# A minibinder against a secondary thiamine-phosphate synthase enzyme

Target, a secondary thiamine-phosphate synthase enzyme from Stramenopiles: MSGLRTGASAWFQKEITLKAPSRGFHLVTDEVYKQIPEIRHFSVGTATLFVKHTSASLSLNENCDPDVRIDMEGAMNRIVPESWNREFFRHTMEGDDDMPAHIKSTLIGASITVPVSNGKFNLGTWQGIYLCEHRDVGGWGNGHNRKIVVTINGLATT

Starting binder, 64 residues: SEEEEKEKEKLKKKILKIFREHVGPDMGKEEYKYEYKKLKRLTGKLNNKDLRGFLKRWKRQYDA

A model of the two together, with the target as the first chain:
């Protein structure tokens, strides 16, 4: 019976902002926890994280070696090269990184689902949450602020 | 520096302790060997900033 739990059902939803300092893949697990301390009230449940942008993505991937994140960015740029702006793209008025960012957003996806157990994301040993920022930094070298809706549904802790 | 090397060894020991006590017990013998080698290699590669972050995340994940 350890997998079956009964009790009061709860729904939680909060819009948080994650900052991507640069184009690339960013491990944001700790920052997400910082912005949703309410997760600790759930004994078992499901969390959905949804990015409200068309040029950034969310994924679950390796939480240890930063080289994974570096290689991910390099690989994505080879899969969706900016040179296509001069070959066949029609959406070209917003910089060379913009249409590739839309493609990367679709390829990776806008949402992730993460199990919640005992007030925490029930992640694998090597697993963390990535904010995947596909746009180059802004004019002043500032990164991008990305709105993420976090929805958690499950049983409240007693 | 000598202080950084000392910190690195302390961090590696703490991470390996969490592996032995919380991660490894759920593994079969061959899986344990593979994952332990991977962890040893990675902790040797990482700088102290990344080791501190990783330790923090595993401490949270395993209540360690």
């Amino acid at each position: 019976m350890s997998g079956l739990r009964t009790g009061a059902s709860a729904w939680f939803q909060k819009e948080i902002t994650l900052k991507a300092p640069s184009r690339g893949f960013h491990l944001v697990t700790d920052e997400v926890y910082k912005q949703i301390p309410e997760i600790r009230h759930f004994s078992v449940g499901t969390a959905t994280l949804f990015v409200k942008h068309t040029s950034a993505s969310l994924s679950l991937n390796e939480n240890c070696d930063p080289d994974v994140r570096i290689d991910m960015e390099g690989a994505m740029n080879r899969i969706v090269p900016e040179s296509w702006n001069r070959e066949f793209f029609r959406h070209t008025m917003e910089g060379d990184d913009d249409m590739p960012a839309h493609i990367k957003s679709t390829l990776i996806g806008a949402s992730i689902t993460v199990p919640v157990s005992n007030g925490k994301f029930n992640l694998g040993t090597w697993q963390g949450i990535y904010l995947c920022e596909h746009r180059d930094v802004g004019g002043w070298g500032n990164g991008h602020n990305r709105k993420i809706v976090v929805t958690i549904n499950g049983l409240a802790t007693t | 520096s000598e202080e950084e090397e000392k910190e690195k060894e302390k961090l590696k020991k703490k991470i390996l302790k969490i592996f032995r006590e919380h991660v490894g017990p759920d593994m079969g013998k061959e899986e344990y060997k593979y994952e332990y080698k991977k962890l040893k290699r990675l902790t040797g590669k990482l700088n102290n900033k990344d080791l501190r972050g990783f330790l923090k995340r595993w401490k949270r994940q395993y209540d360690a």

The target site is built mostly from loops. One stretch, E62 to R69, mixes the acidic D65 and D67 with the less polar C64 and P66. Another runs from K120 to W126, and L27, T29, D30 and Y33 complete the surface. All structures and binding outcomes here are computed rather than measured.

## The binder loop between helices 2 and 3

The N47->P variant's predicted binding parallels that of the running best, the starting design. Proline restricts the backbone of this loop, but neither version settles into a reliable position on the target, so there are no contacts to compare. The change is dropped.

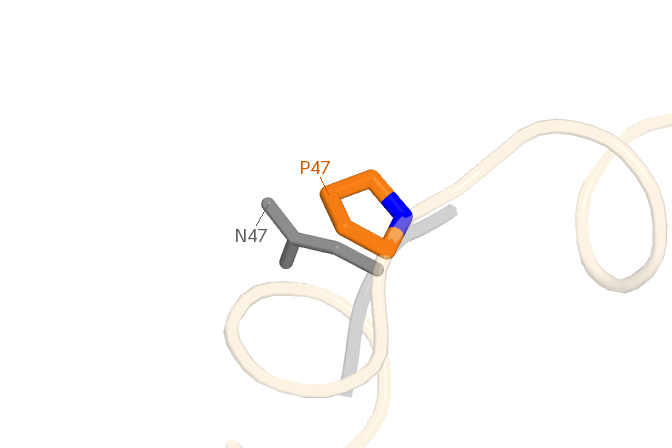
N47->P, with the old side chain gray and the new one orange; target residues, blue in close-ups, are too distant to appear here. Throughout, dashed lines are the polar contacts of just the one model drawn; the discussion ignores those that don't recur across predictions.

With L46->V and R60->F, the binder is predicted to bind more readily, and it now takes a defined position. V46 rests against target D65 and P66. F60, in helix 3, lies against target Y33 and K120, and its backbone hydrogen-bonds to K120. A phenyl ring plausibly suits the tyrosine ring and the lysine's hydrocarbon stem, though this step cannot separate the two changes. Both are carried forward.

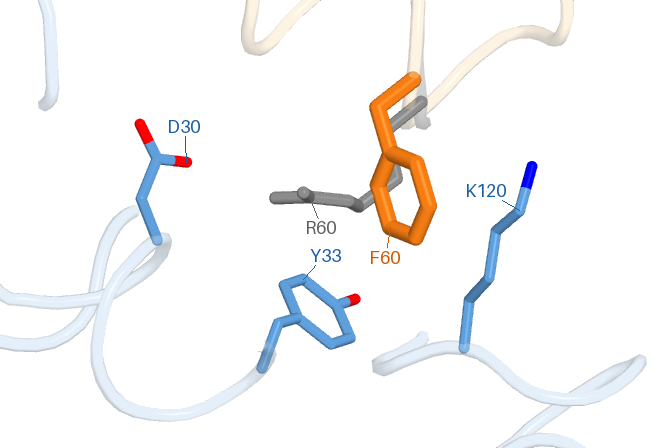
R60->F with target D30, Y33 and K120.

## Helix 2 at target W126

Consider L39->A, which improves modelled binding. Both side chains touch target W126, and with alanine, binder V46 also reaches target C64. The smaller residue may let helix 2 and the loop after it sit more snugly. A39 joins the running best.

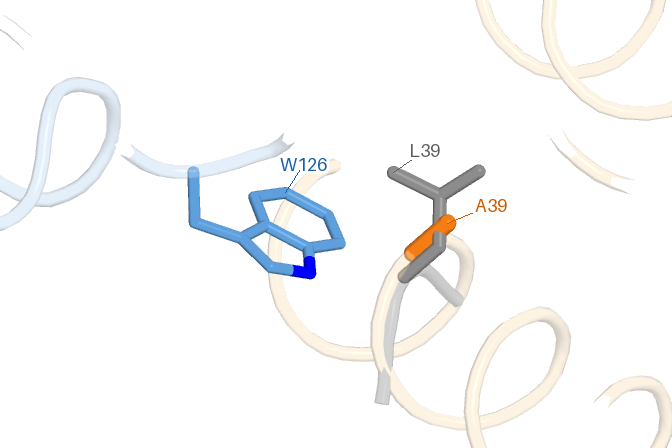
L39->A beside target W126.

## The target's aspartates and their neighbours

Following K45->L, D50->L, R57->Y and Y62->R, predicted binding is greatly reduced, and the binder has no dependable placement. In the running best, K45 forms salt bridges with target D65 and D67, and R57 forms one with target D30. Binder D50 touches target P66, and Y62 hydrogen-bonds to target T125. Removing positive charges that face an acidic surface is a likely cause. None of the changes is kept.

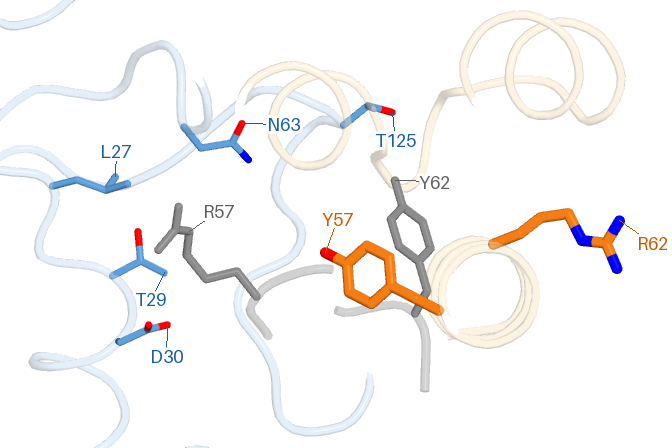
R57->Y and Y62->R, laid onto the earlier pose, with target L27, T29, D30, N63 and T125.

The V46->M variant falls far short of the running best in predicted binding. Valine fits against target C64, D65 and P66, whereas methionine leaves the docking uncertain. Both are hydrophobic, so shape probably matters: this spot seems to suit a short, branched side chain. V46 stays.

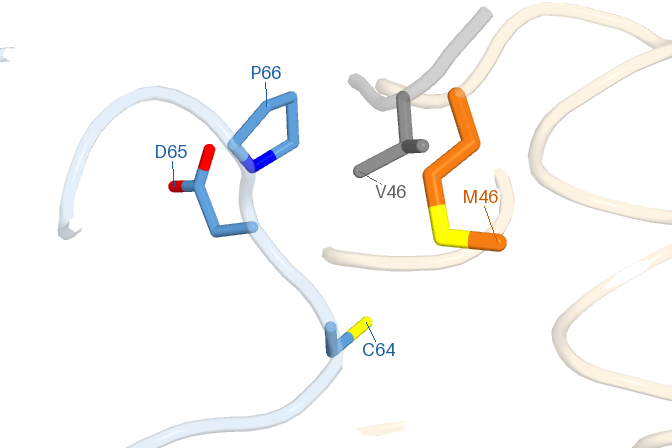
V46->M with target C64, D65 and P66.

Carrying K45->E and R57->L, the binder is expected to bind far less readily, and no clear arrangement emerges. Glutamate would put a negative charge beside target D65 and D67. Leucine can replace neither arginine's salt bridge to target D30 nor its hydrogen bond to the target N63 backbone. Either change could be responsible, and both are discarded.

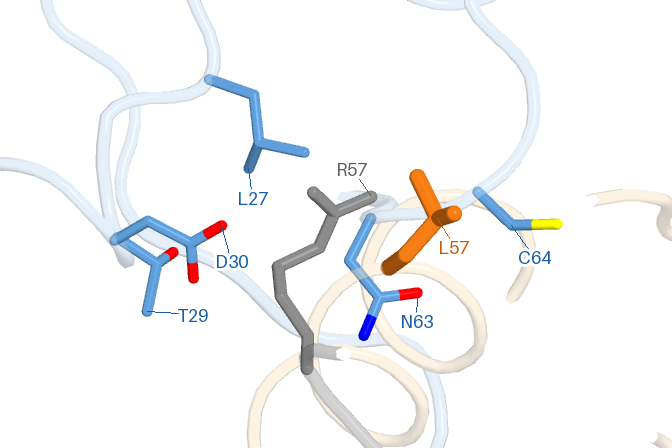
R57->L, laid onto the earlier pose, with target L27, T29, D30, N63 and C64.

Consider A39->K, K45->A, F54->L and D63->F, which together sharply worsen computed binding and leave the binder without a settled position. The step removes the charges that pair binder K45 with target D65 and D67, and binder D63 with target K120. It also puts a long, charged residue by target W126 and shrinks binder F54, which lies against target N63, C64 and W126. No one change can be singled out, and the running best stands.

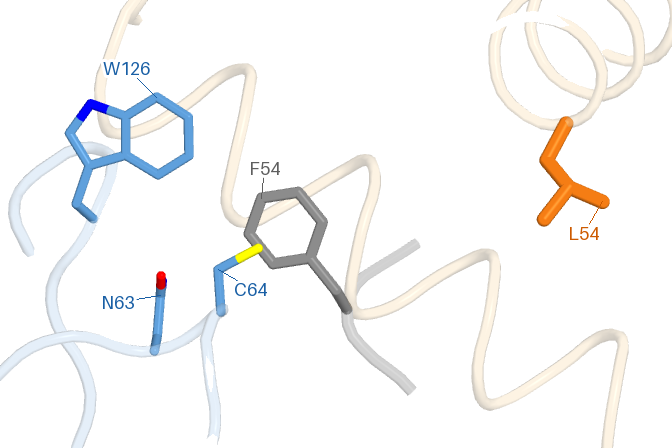
F54->L, laid onto the earlier pose, with target N63, C64 and W126.

## Helix 3 along target D30, Y33 and K120

Following R57->F, modelled binding is reduced. Arginine touches target L27, pairs with target D30 and hydrogen-bonds to the target N63 backbone, while phenylalanine meets only target T29. Further along, binder Q61 trades its hydrogen bond to the target L123 backbone for bonds to target Y33 and the F121 backbone, and binder Y62 loses target T125. This single change suggests that a ring is a poor substitute for arginine's charge and hydrogen bonding. R57 is retained.

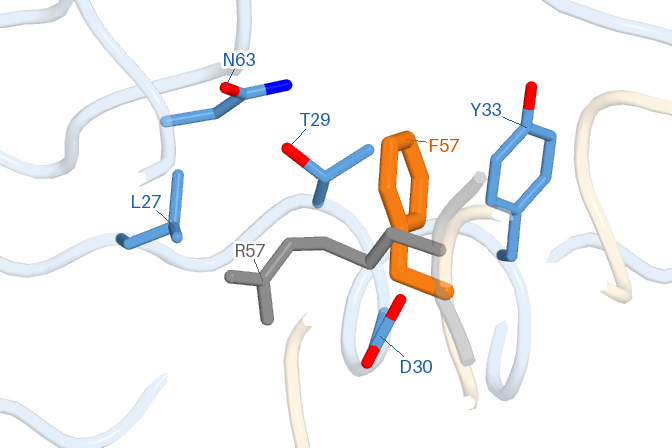
R57->F with target L27, T29, D30, Y33 and N63.

The variant with F60->W and D63->Q is predicted to underperform the running best by a wide margin, and it cannot be placed reliably. The larger indole may not fit where F60 meets target Y33 and K120, and neutral glutamine cannot keep binder D63's salt bridge to that lysine. Neither change is kept.

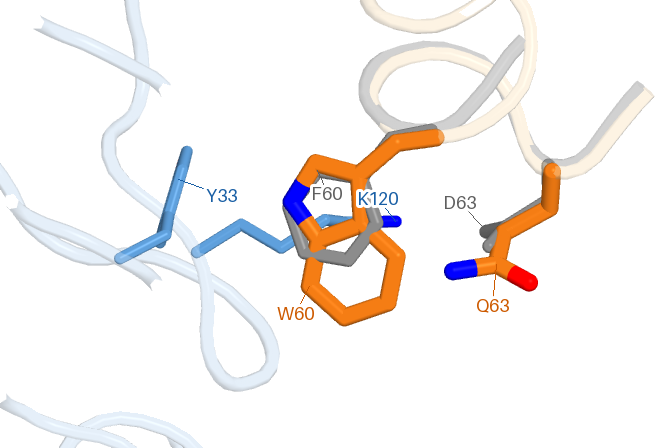
F60->W and D63->Q with target Y33 and K120.

Given F54->L, K56->I, R57->Q and Q61->K, the binder is predicted to bind less readily. L54 keeps target C64 but loses target N63 and W126, and binder E35 loses its hydrogen bond to that tryptophan. Q57 hydrogen-bonds to target N63 but gives up target L27 and D30. Binder position 56 only grazes target D30 either way. K61 keeps a hydrogen bond to the target L123 backbone, drops the one to target G124 and bonds through its own backbone to target K120. The losses at 54 and 57 seem the likeliest causes, and the set is dropped.

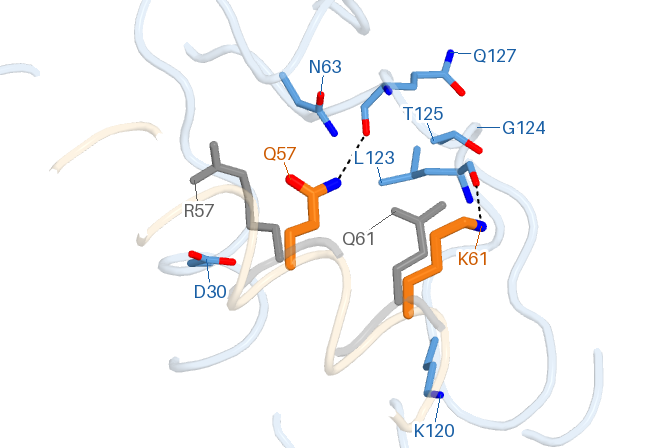
R57->Q and Q61->K with target residues including D30, N63, K120, L123 and G124.

## The surface around target C64, P66 and W126

Consider L42->E, V46->A, F54->L and F60->L, which greatly worsen predicted binding and yield no trustworthy pose. L42 lies against target C64, D65 and W126, so glutamate would bring a charge into a largely nonpolar contact beside an aspartate. The other changes all shrink hydrophobic side chains that touch the target, probably loosening the fit. The running best is unchanged.

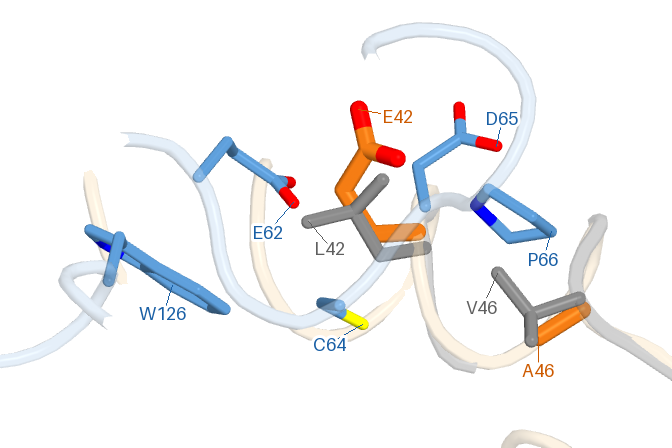
L42->E and V46->A, laid onto the earlier pose, with target E62, C64, D65, P66 and W126.

Following K33->R, N47->P, W58->L and Q61->K, computed binding is greatly enhanced. P47 rests on target P66, where asparagine has no lasting contact. W58 lies against target T125 and W126 and hydrogen-bonds to the T125 backbone, whereas L58 only brushes T125. Binder F19, in helix 1, now reaches both of those residues, perhaps because the bulky tryptophan is gone. K61 keeps the hydrogen bond to the target L123 backbone, loses target G124 and leans on target T125.

Elsewhere, binder D50 gains a salt bridge with target R69, while V46 loses target P66 and R57 loses target L27. Binder position 33 has no steady contact in either form. P47 and K61 have each appeared earlier without a gain, in other backgrounds, so the credit belongs to the combination. All four changes are carried forward.

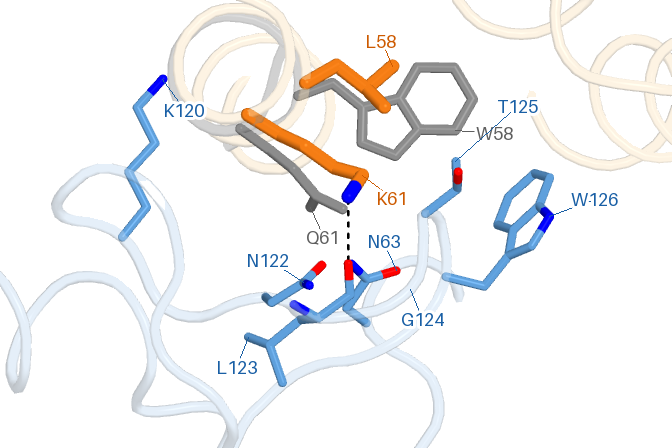
Q61->K and W58->L with target residues including L123, G124, T125 and W126.

The variant with K38->I and P47->I falls far below the running best in predicted binding, with no well-defined placement. K38 lies against target W126, and P47 against target P66. Branched isoleucine may mimic neither lysine's flexible reach along the ring nor proline's constraint on the loop. Both changes are discarded.

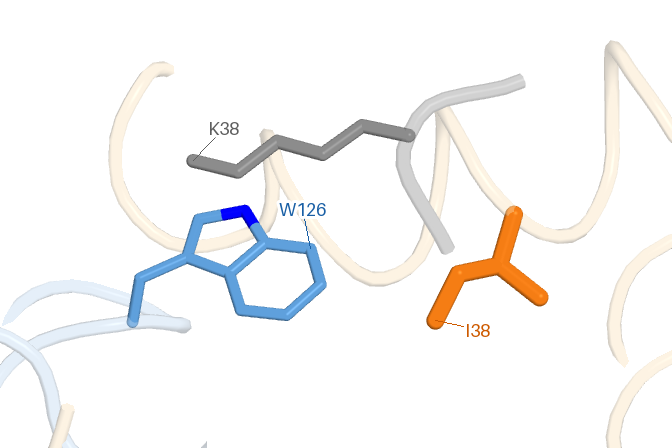
K38->I, laid onto the earlier pose, beside target W126.

With F19->Y, K38->R, L42->K and K45->W, the binder is expected to bind much less readily, and its position becomes uncertain. Binder F19, K38 and L42 all touch target W126, so the step disturbs that cluster from several sides and adds a charge at 42. Tryptophan at 45 also forfeits the salt bridges to target D65 and D67. Any of these could contribute, and none is kept.

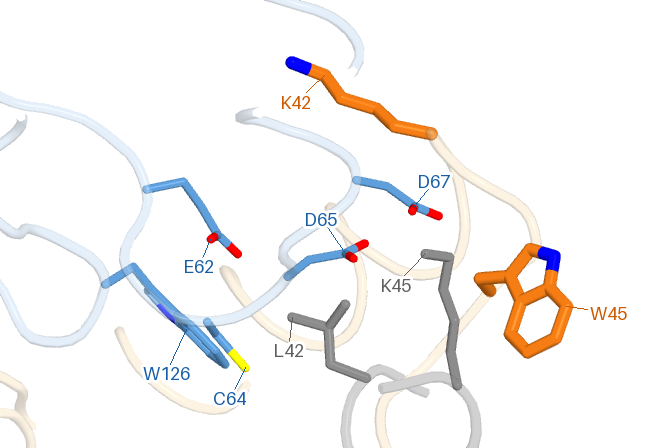
L42->K and K45->W, laid onto the earlier pose, with target E62, C64, D65, D67 and W126.

Consider L42->I, P47->D, F60->R and K61->Q, which worsen modelled binding. I42 holds target C64 and W126 but loses D65. D47 lacks proline's contact with target P66, and binder D50 loses its salt bridge to target R69. R60 keeps target Y33 and pairs with target D30, which binder K56 now also presses against, but it releases target K120. Q61 retains the bond to the target L123 backbone and loses target T125. The new salt bridge apparently does not repay these losses, and the running best stands.

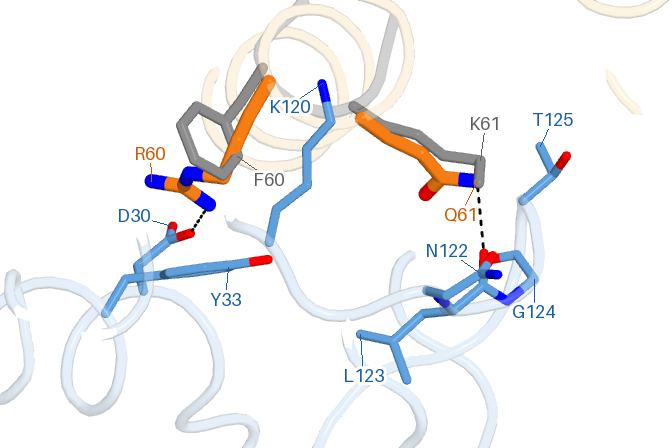
K61->Q and F60->R with target residues including D30, Y33, K120, L123 and T125.

Following A39->L, predicted binding is reduced. Leucine still touches target W126, but binder F19 loses target T125 and W126, and binder L42 loses target C64. This agrees with the earlier step in the opposite direction and suggests that bulk at 39 holds neighbouring side chains away from the target. A39 stays.

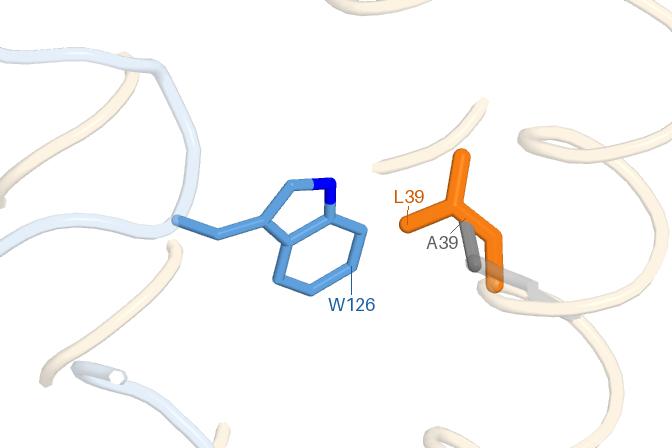
A39->L beside target W126.

## The whole interface

The best design overall carries K33->R, L39->A, L46->V, N47->P, W58->L, R60->F and Q61->K, and is predicted to bind far better than the start, with a confidently modelled interface.

Its sequence: SEEEEKEKEKLKKKILKIFREHVGPDMGKEEYRYEYKKAKRLTGKVPNKDLRGFLKRLKFKYDA

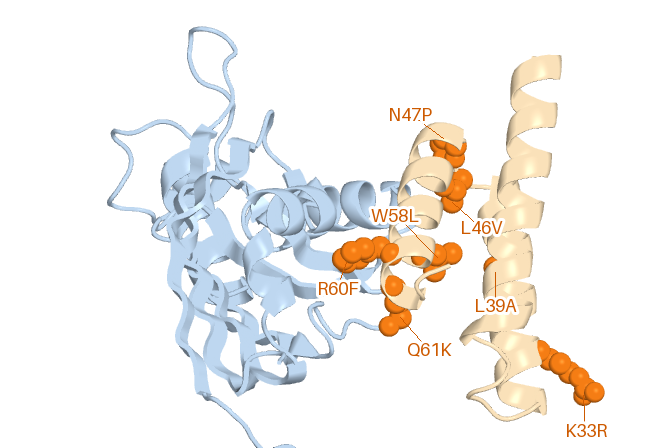
The whole complex, with the target pale blue, the binder pale orange and the side chains that differ from the start as orange spheres.

The predictions favor a binder that surrounds target W126 with nonpolar surface from F19, L42, F54 and the stem of K38, along with a hydrogen bond from E35 and a small alanine at 39. Against the target's C64 to P66 stretch, they favor a compact valine at 46 and, in this background, proline at 47. On helix 3, they favor an aromatic F60 against target Y33 and K120, with K61 and Y62 hydrogen-bonding to target L123 and T125.

Complementary charges frame these contacts: binder K45 meets target D65 and D67, binder R57 meets target D30, binder D50 meets target R69, and binder D63 meets target K120.

Single changes argue most directly against leucine at binder position 39, methionine at 46 and phenylalanine at 57. With less certainty, the grouped predictions also disfavor a charge at 42, loss of the positive charge at 45 or the negative charge at 63, and replacement of the phenylalanines at 54 and 60.